# Editing a nanobody against an Asgard ABM domain protein

The nanobody covers a patch of its target where a helix ends and a short loop leads into a beta strand. The helix offers polar and charged side chains, while the strand offers hydrophobic ones. The target is an ABM domain-containing protein from the Asgard group. All structures here are modelled, and every outcome is a prediction drawn from them, not a measurement.

Target sequence: MDSCKKDNSFVVMLKWDTMEEAHDKIKQKCILIQNVGNLLEKYQFGKTIVSYYRTGKLLLTEVDHIESILSKLFS

Starting nanobody: QVQLVESGGGLVQAGGSLRLSCAASGSTGTFFQMGWYRQAPGKQRELVAAINLAGNTYYADSVKGRFTLSRDNAKNTVYLQMNSLKPEDTAVYYCNVYDDTVYWGQGTQVTVSS

Modelled complex:
Amino acid sequence: MDSCKKDNSFVVMLKWDTMEEAHDKIKQKCILIQNVGNLLEKYQFGKTIVSYYRTGKLLLTEVDHIESILSKLFS
Amino acid sequence: QVQLVESGGGLVQAGGSLRLSCAASGSTGTFFQMGWYRQAPGKQRELVAAINLAGNTYYADSVKGRFTLSRDNAKNTVYLQMNSLKPEDTAVYYCNVYDDTVYWGQGTQVTVSS
């Protein structure tokens, strides 16, 4: 995972065998605010926007501390 | 099949209160998200408030401090307590629930007179 503390944006690529579990955790912990067909779901988690792509890509924007956010979402 | 029954809308004077209810039936599981959208004439439907399974909430900036969302999991029901109502809150309010499929209620009219 390539992260930069000042970018406010991070990309996470999910492996095939973790996508369903990751999606379930996001659905449980985040608020769905936008759904674009079957390709993209946008969620709000605090001030962070979590974009879930059906290809296994996560885009996180407005991130203060990437490791903290990932721990809260996925632990 | 999921059925949504909305109630609690109506006409109220500015400064007044209303409580909207939405009961969901026909689900075999728990909804990940329950909430309310609204649509005023000539405007796009907007998310007003939502709550998920973890208890995280969303409120539109225009309603923060005035509206309170709660859910009763035993009844599969979501409530929207609307206080200090303004004419700008006039809209059709739609119950919305999510369990991998998004479901919409038929809508209930809220009219706030000045």

Numbering runs sequentially along each chain, without an antibody scheme. Each candidate is made from the best design so far, the baseline, and compared with it. Edits are always in the binder.

1. What comes of F to Y at position 32, L to I at 53 and A to G at 54? In CDR1, F32 rests on target K27 and Q28. In CDR2, L53 grazes target Q28, and A54 grazes Q28 and K29. Predicted affinity decreases. The candidate has no reliable placement on the target, so contacts cannot say which edit is responsible.

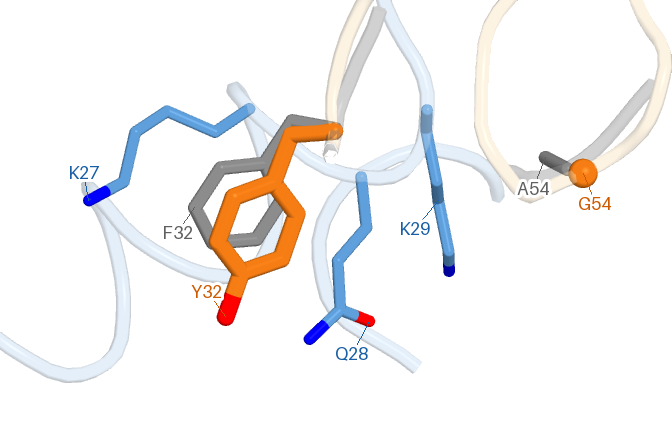
F to Y at 32 and A to G at 54 are overlaid on the baseline pose, with old side chains gray, new ones orange and target K27, Q28 and K29 blue. In every panel, a dashed line is a polar contact in that particular model; only those that persist from model to model count as bonds in the text.

2. How does Q to D at position 33 fare? This CDR1 glutamine lies against target I31 and L32 and hydrogen bonds to the L32 backbone. The candidate is a poorer predicted binder, and its pose is uncertain. Aspartate is shorter and cannot donate a hydrogen bond, so it may fail to engage the strand.

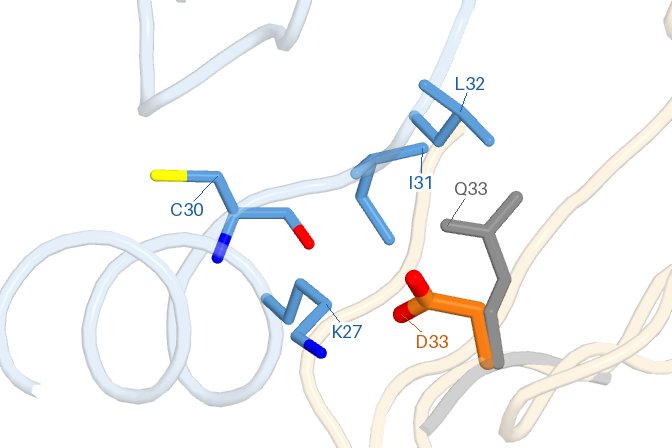
Q to D at 33, overlaid on the baseline pose, with target K27, C30, I31 and L32.

3. What about I to Y at position 51, N to T at 52 and T to W at 57? In CDR2, N52 hydrogen bonds to the backbone of target Q28, K29 and C30 and leans on I31, which the other two only brush. Binding is expected to be weaker. No dependable pose emerges; losing the asparagine's bonds is a plausible cause, but so are the bulky new rings.

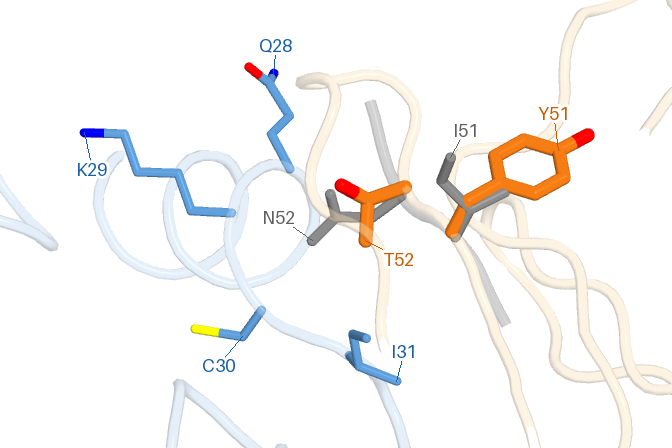
N to T at 52 and I to Y at 51, with target Q28 through I31.

4. What does N to V at position 56 do? This CDR2 asparagine hydrogen bonds to the backbone of target K29. Predicted affinity increases, and the candidate becomes the baseline. Valine gives up that bond and settles against target I31, suggesting that hydrophobic contact is worth more here.

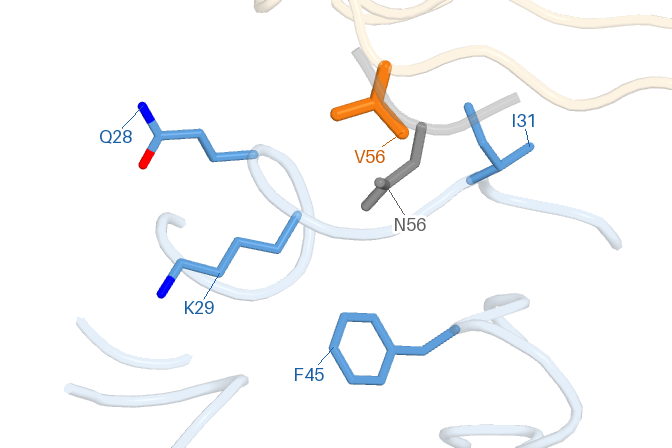
N to V at 56, with target Q28, K29, I31 and F45.

5. Does F to Y at position 32 matter by itself? In this baseline, the ring rests on target K27. Predicted affinity is about the same, and the edit is not kept. Tyrosine makes the same contact, so its hydroxyl seems to add little.

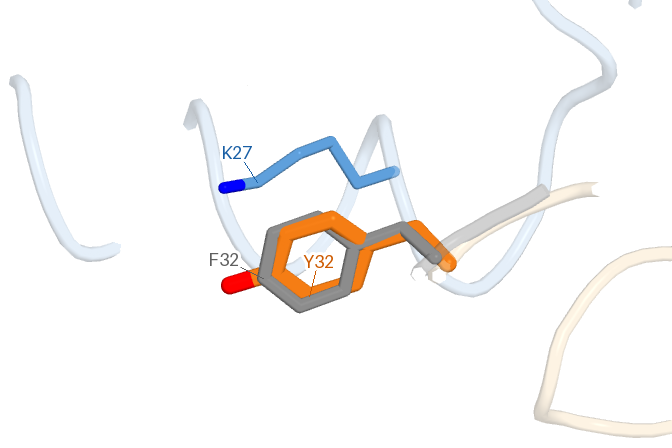
F to Y at 32, with target K27.

6. What follows from Q to S at position 33, D to N at 100 and V to R at 102? Q33 holds target I31 and L32. In CDR3, D100 forms a salt bridge with target K27, and V102 skims target L32 and N35. The result is a poorer predicted binder. R102 gains a hydrogen bond to N35, but S33 and N100 hardly reach the target, and binder A50, Y58 and Y98 lose contacts too. The wider loosening probably outweighs the new bond.

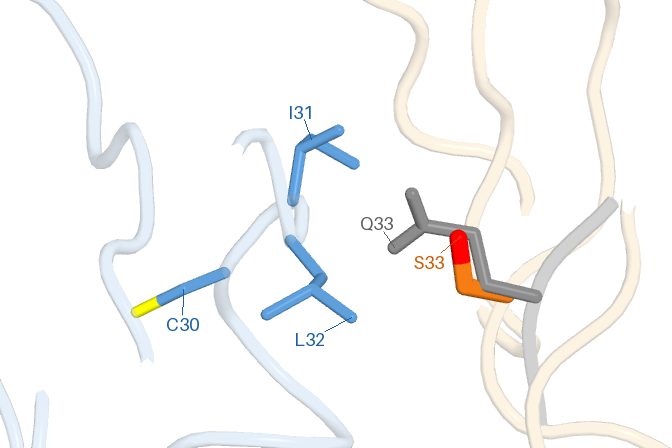
Q to S at 33, with target C30, I31 and L32.

7. How about A to Q at position 50? This small CDR2 residue sits against target I31. Predicted affinity decreases sharply. The model cannot place the candidate with confidence, perhaps because a space suited to a methyl group cannot take a long polar side chain.

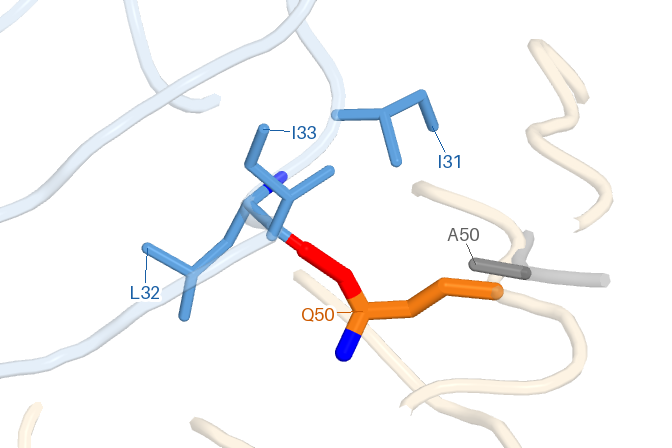
A to Q at 50, with target I31, L32 and I33.

8. What happens with F to L at position 32, Y to F at 58 and D to H at 100? F32 and D100 both engage target K27, while Y58 in CDR2 covers target I31 and Q44. Predicted affinity holds roughly level, and the baseline stands. F58 keeps the tyrosine's contacts, but binder L32 only grazes K27 and H100 has no stable partner. The salt bridge may be dispensable, unless another edit offsets its loss.

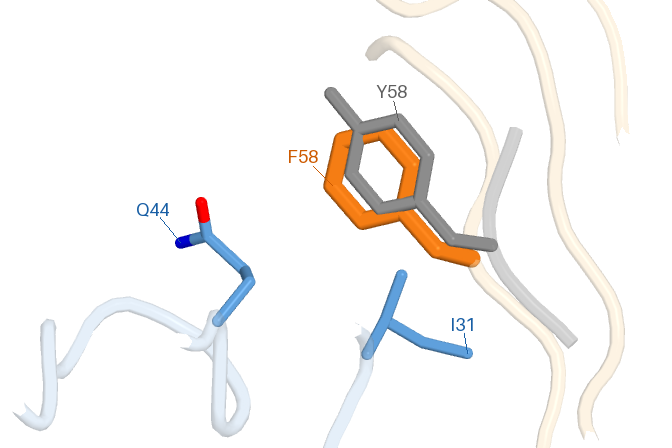
Y to F at 58, with target I31 and Q44.

9. And Y to L at position 58? The tyrosine lies across target I31 and Q44. This is a better predicted binder and the new baseline. Leucine keeps both partners, while binder A54 closes onto target Q28 and framework L47 leaves target I33. A smaller aliphatic side chain may let CDR2 seat more comfortably, though the contacts do not settle this.

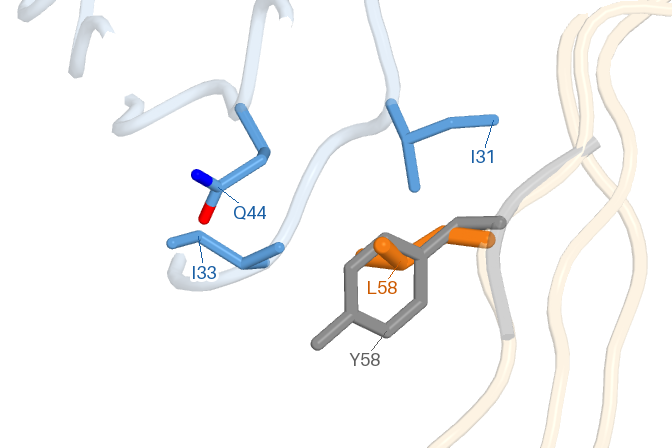
Y to L at 58, with target I31, I33 and Q44.

10. What is the effect of D to S at position 100? The aspartate pairs with target K27 but also sits near the like-charged target E41. Predicted affinity is essentially unchanged, so D100 stays. Serine makes no lasting contact, and binder A54 eases off target Q28. Removing an attraction and a repulsion together may roughly cancel out.

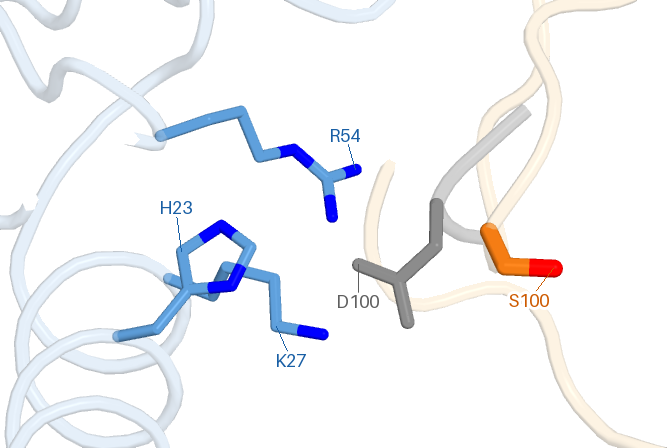
D to S at 100, with target H23, K27 and R54.

11. What does Q to S at position 33 do alone? The glutamine contacts target I31 and L32 and bonds to the L32 backbone. The candidate is expected to be a much weaker binder, and it has no trustworthy pose. Serine is probably too short to do either job well.

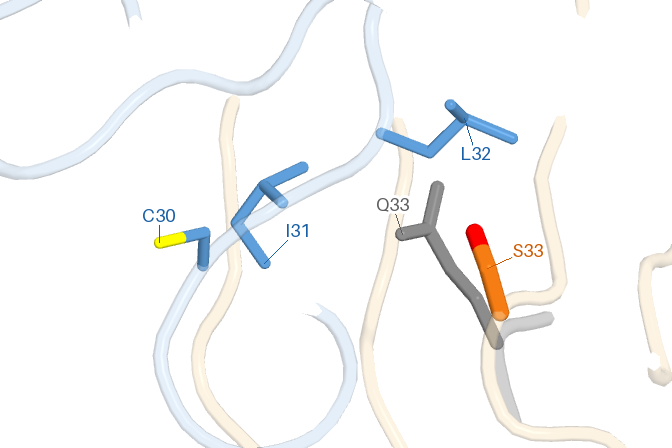
Q to S at 33, with target C30, I31 and L32.

12. How do F to E at position 32, Q to V at 33 and N to Q at 52 fare together? F32 rests on target K27, Q33 bonds to the backbone of target L32, and N52 to that of target K27, Q28 and C30. Predicted affinity decreases steeply. The pose is unresolved, and disturbing both backbone-binding residues is a likely cause, though no single edit can be blamed.

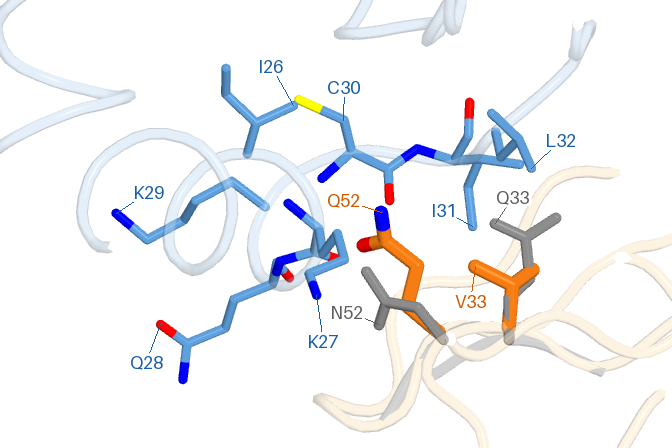
N to Q at 52 and Q to V at 33, overlaid on the baseline pose, with target I26 through L32.

13. What about F to Y at position 32, A to G at 54 and D to N at 100? F32 touches target K27, A54 touches target Q28, and D100 pairs with K27 close to target E41. Predicted affinity increases, and all three edits enter the baseline. Y32 stays on K27, G54 only skims Q28, and binder V56 now also reaches target K29. N100 hydrogen bonds to K27, plausibly holding the lysine without repelling E41, but the gain belongs to the combination.

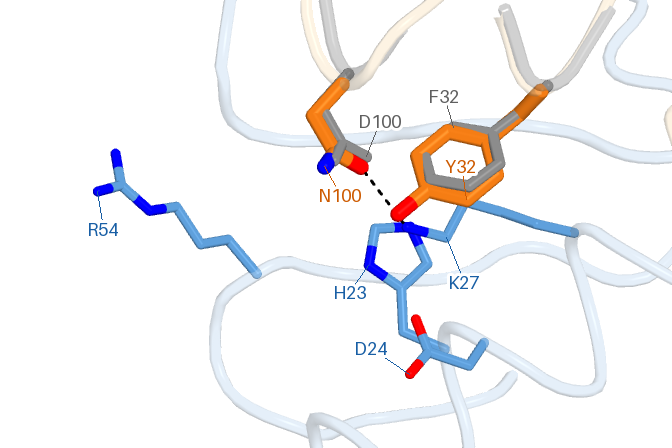
D to N at 100 and F to Y at 32, with target H23, D24, K27 and R54.

14. What results from V to N at position 56, restoring the starting residue? The valine lies against target K29 and I31. The candidate is a poorer predicted binder. Asparagine regains its bond to the K29 backbone, but that packing goes, and binder N52 and Y98 lose contacts as well. This again suggests a preference for a hydrophobic side chain here.

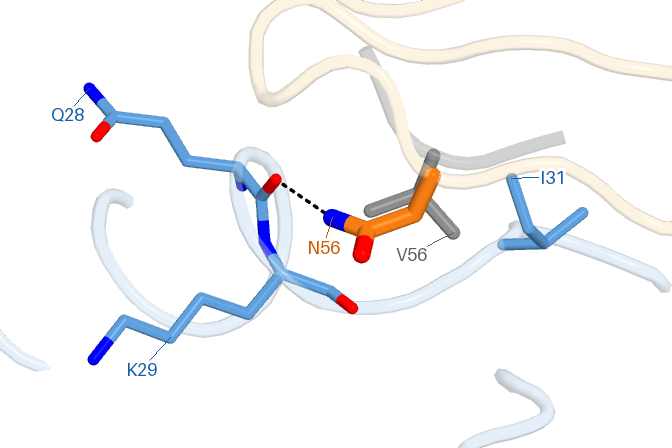
V to N at 56, with target Q28, K29 and I31.

15. What does T to G at position 30 do? This CDR1 threonine has no consistent contact with the target. Predicted affinity stays about the same, and the baseline is retained. Glycine finds no partner either, as might be expected outside the interface.

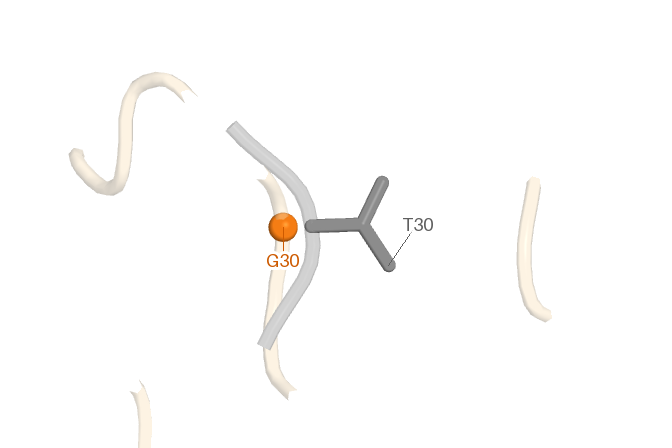
T to G at 30, with no target residue near enough to draw.

16. How does G to L at position 54 fare? The glycine just brushes target Q28. The candidate is expected to be a weaker binder. Leucine reaches target K29 and binder Y32 gains Q28, but binder A50, N52 and V56 lose their holds on target I31, K27 and K29, respectively. The added bulk seems to displace the rest of CDR2.

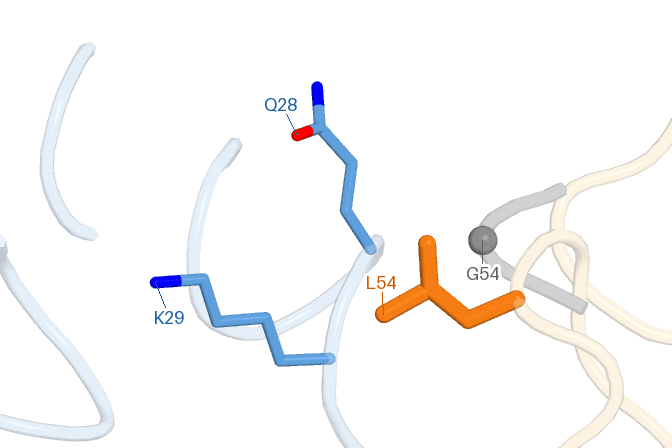
G to L at 54, with target Q28 and K29.

17. What comes of G to S at position 54, V to A at 56 and T to L at 57? V56 presses on target K29 and I31, while G54 and T57 graze target Q28 and I31, respectively. Predicted affinity decreases. All three new residues touch only lightly. Binder Y32 gains target Q28, N52 trades target K27 for K29, and Y98 loses target E41. Alanine may be too small to replace valine, though its effect is not isolated.

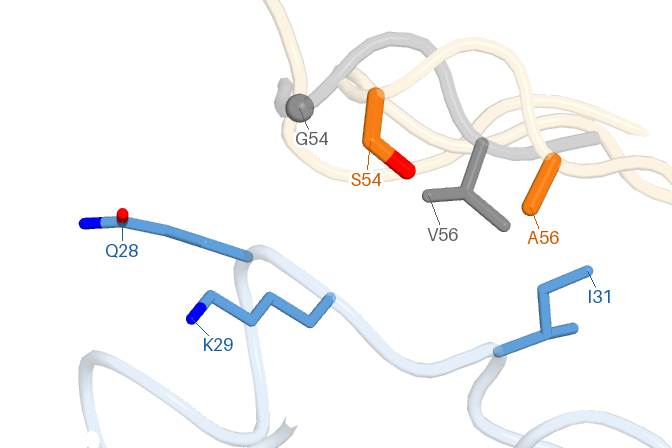
V to A at 56 and G to S at 54, with target Q28, K29 and I31.

18. What happens with Y to Q at position 98? This CDR3 tyrosine hydrogen bonds to target H23, E41 and Y43 and nestles against K27, L32 and E41. The candidate is a far poorer predicted binder. Glutamine keeps only the L32 contact, while binder N100 loses target K27 and V102 loses target N35. The ring probably helps position its CDR3 neighbours as well as making its own contacts.

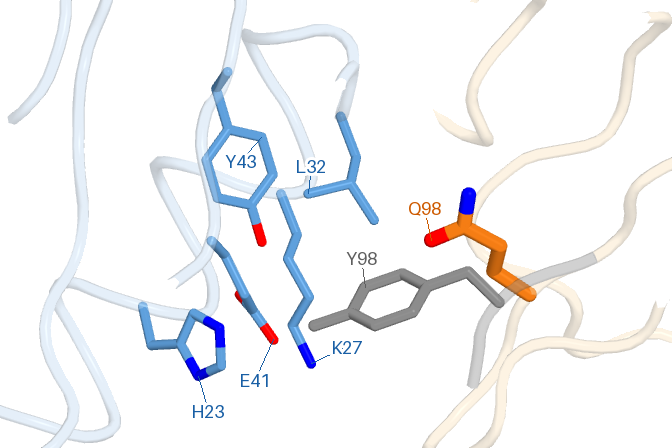
Y to Q at 98, with target H23, K27, L32, E41 and Y43.

19. What about I to K at position 51, T to S at 57 and Y to R at 98? I51 and T57 skim target I31, while Y98 links the target's helix and strands. Predicted affinity decreases greatly. K51 and S57 remain peripheral, and R98 contacts target K27 and L32, bonds to Y43 and forms a salt bridge with E41. The bond to target H23 goes, as does binder V102's contact with target N35, but this hardly explains so large a drop. Arginine's flexibility may be costly, or K51 may unsettle the nanobody's fold.

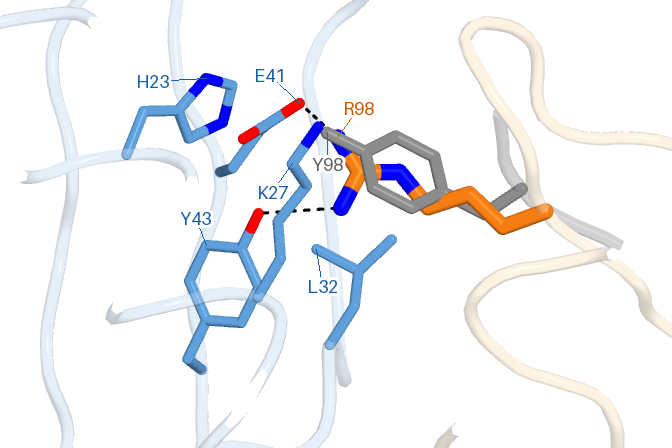
Y to R at 98, with target H23, K27, L32, E41 and Y43.

The best design overall is candidate 13, which carries F to Y at position 32, A to G at 54, N to V at 56, Y to L at 58 and D to N at 100. It is a far better predicted binder than the start, with moderate confidence in its modelled interface.

Final sequence: QVQLVESGGGLVQAGGSLRLSCAASGSTGTFYQMGWYRQAPGKQRELVAAINLGGVTLYADSVKGRFTLSRDNAKNTVYLQMNSLKPEDTAVYYCNVYDNTVYWGQGTQVTVSS

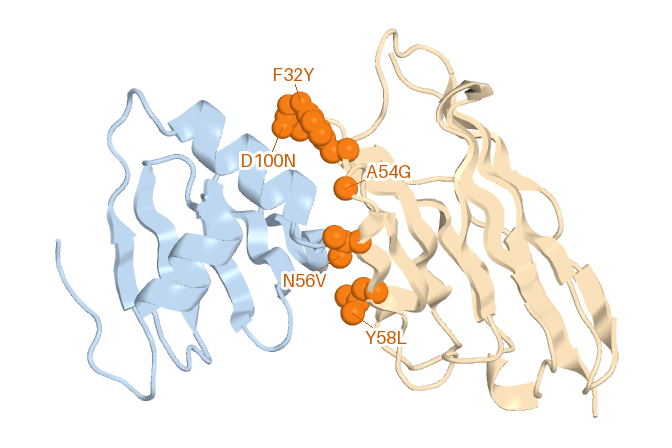
The final complex, with the target pale blue, the binder pale orange and side chains that differ from the start as orange spheres.

The predictions favor a binder that grips the target's backbone and surrounds target I31 with compact hydrophobic side chains. Binder Q33 and N52 supply backbone hydrogen bonds, joined by framework Y37 at target I33, while binder A50, V56 and L58 enclose I31. Tyrosine at position 98 ties helix to strands through its ring and its hydrogen bonds. Positions 32 and 100, beside target K27, are more tolerant, with tyrosine and neutral asparagine doing best in combination with glycine at 54.

The predictions argue against shortening binder Q33, replacing Y98, adding bulk at 50 or 54, or returning to a polar asparagine at 56. N52 also looks worth keeping, although it is only ever changed alongside other residues.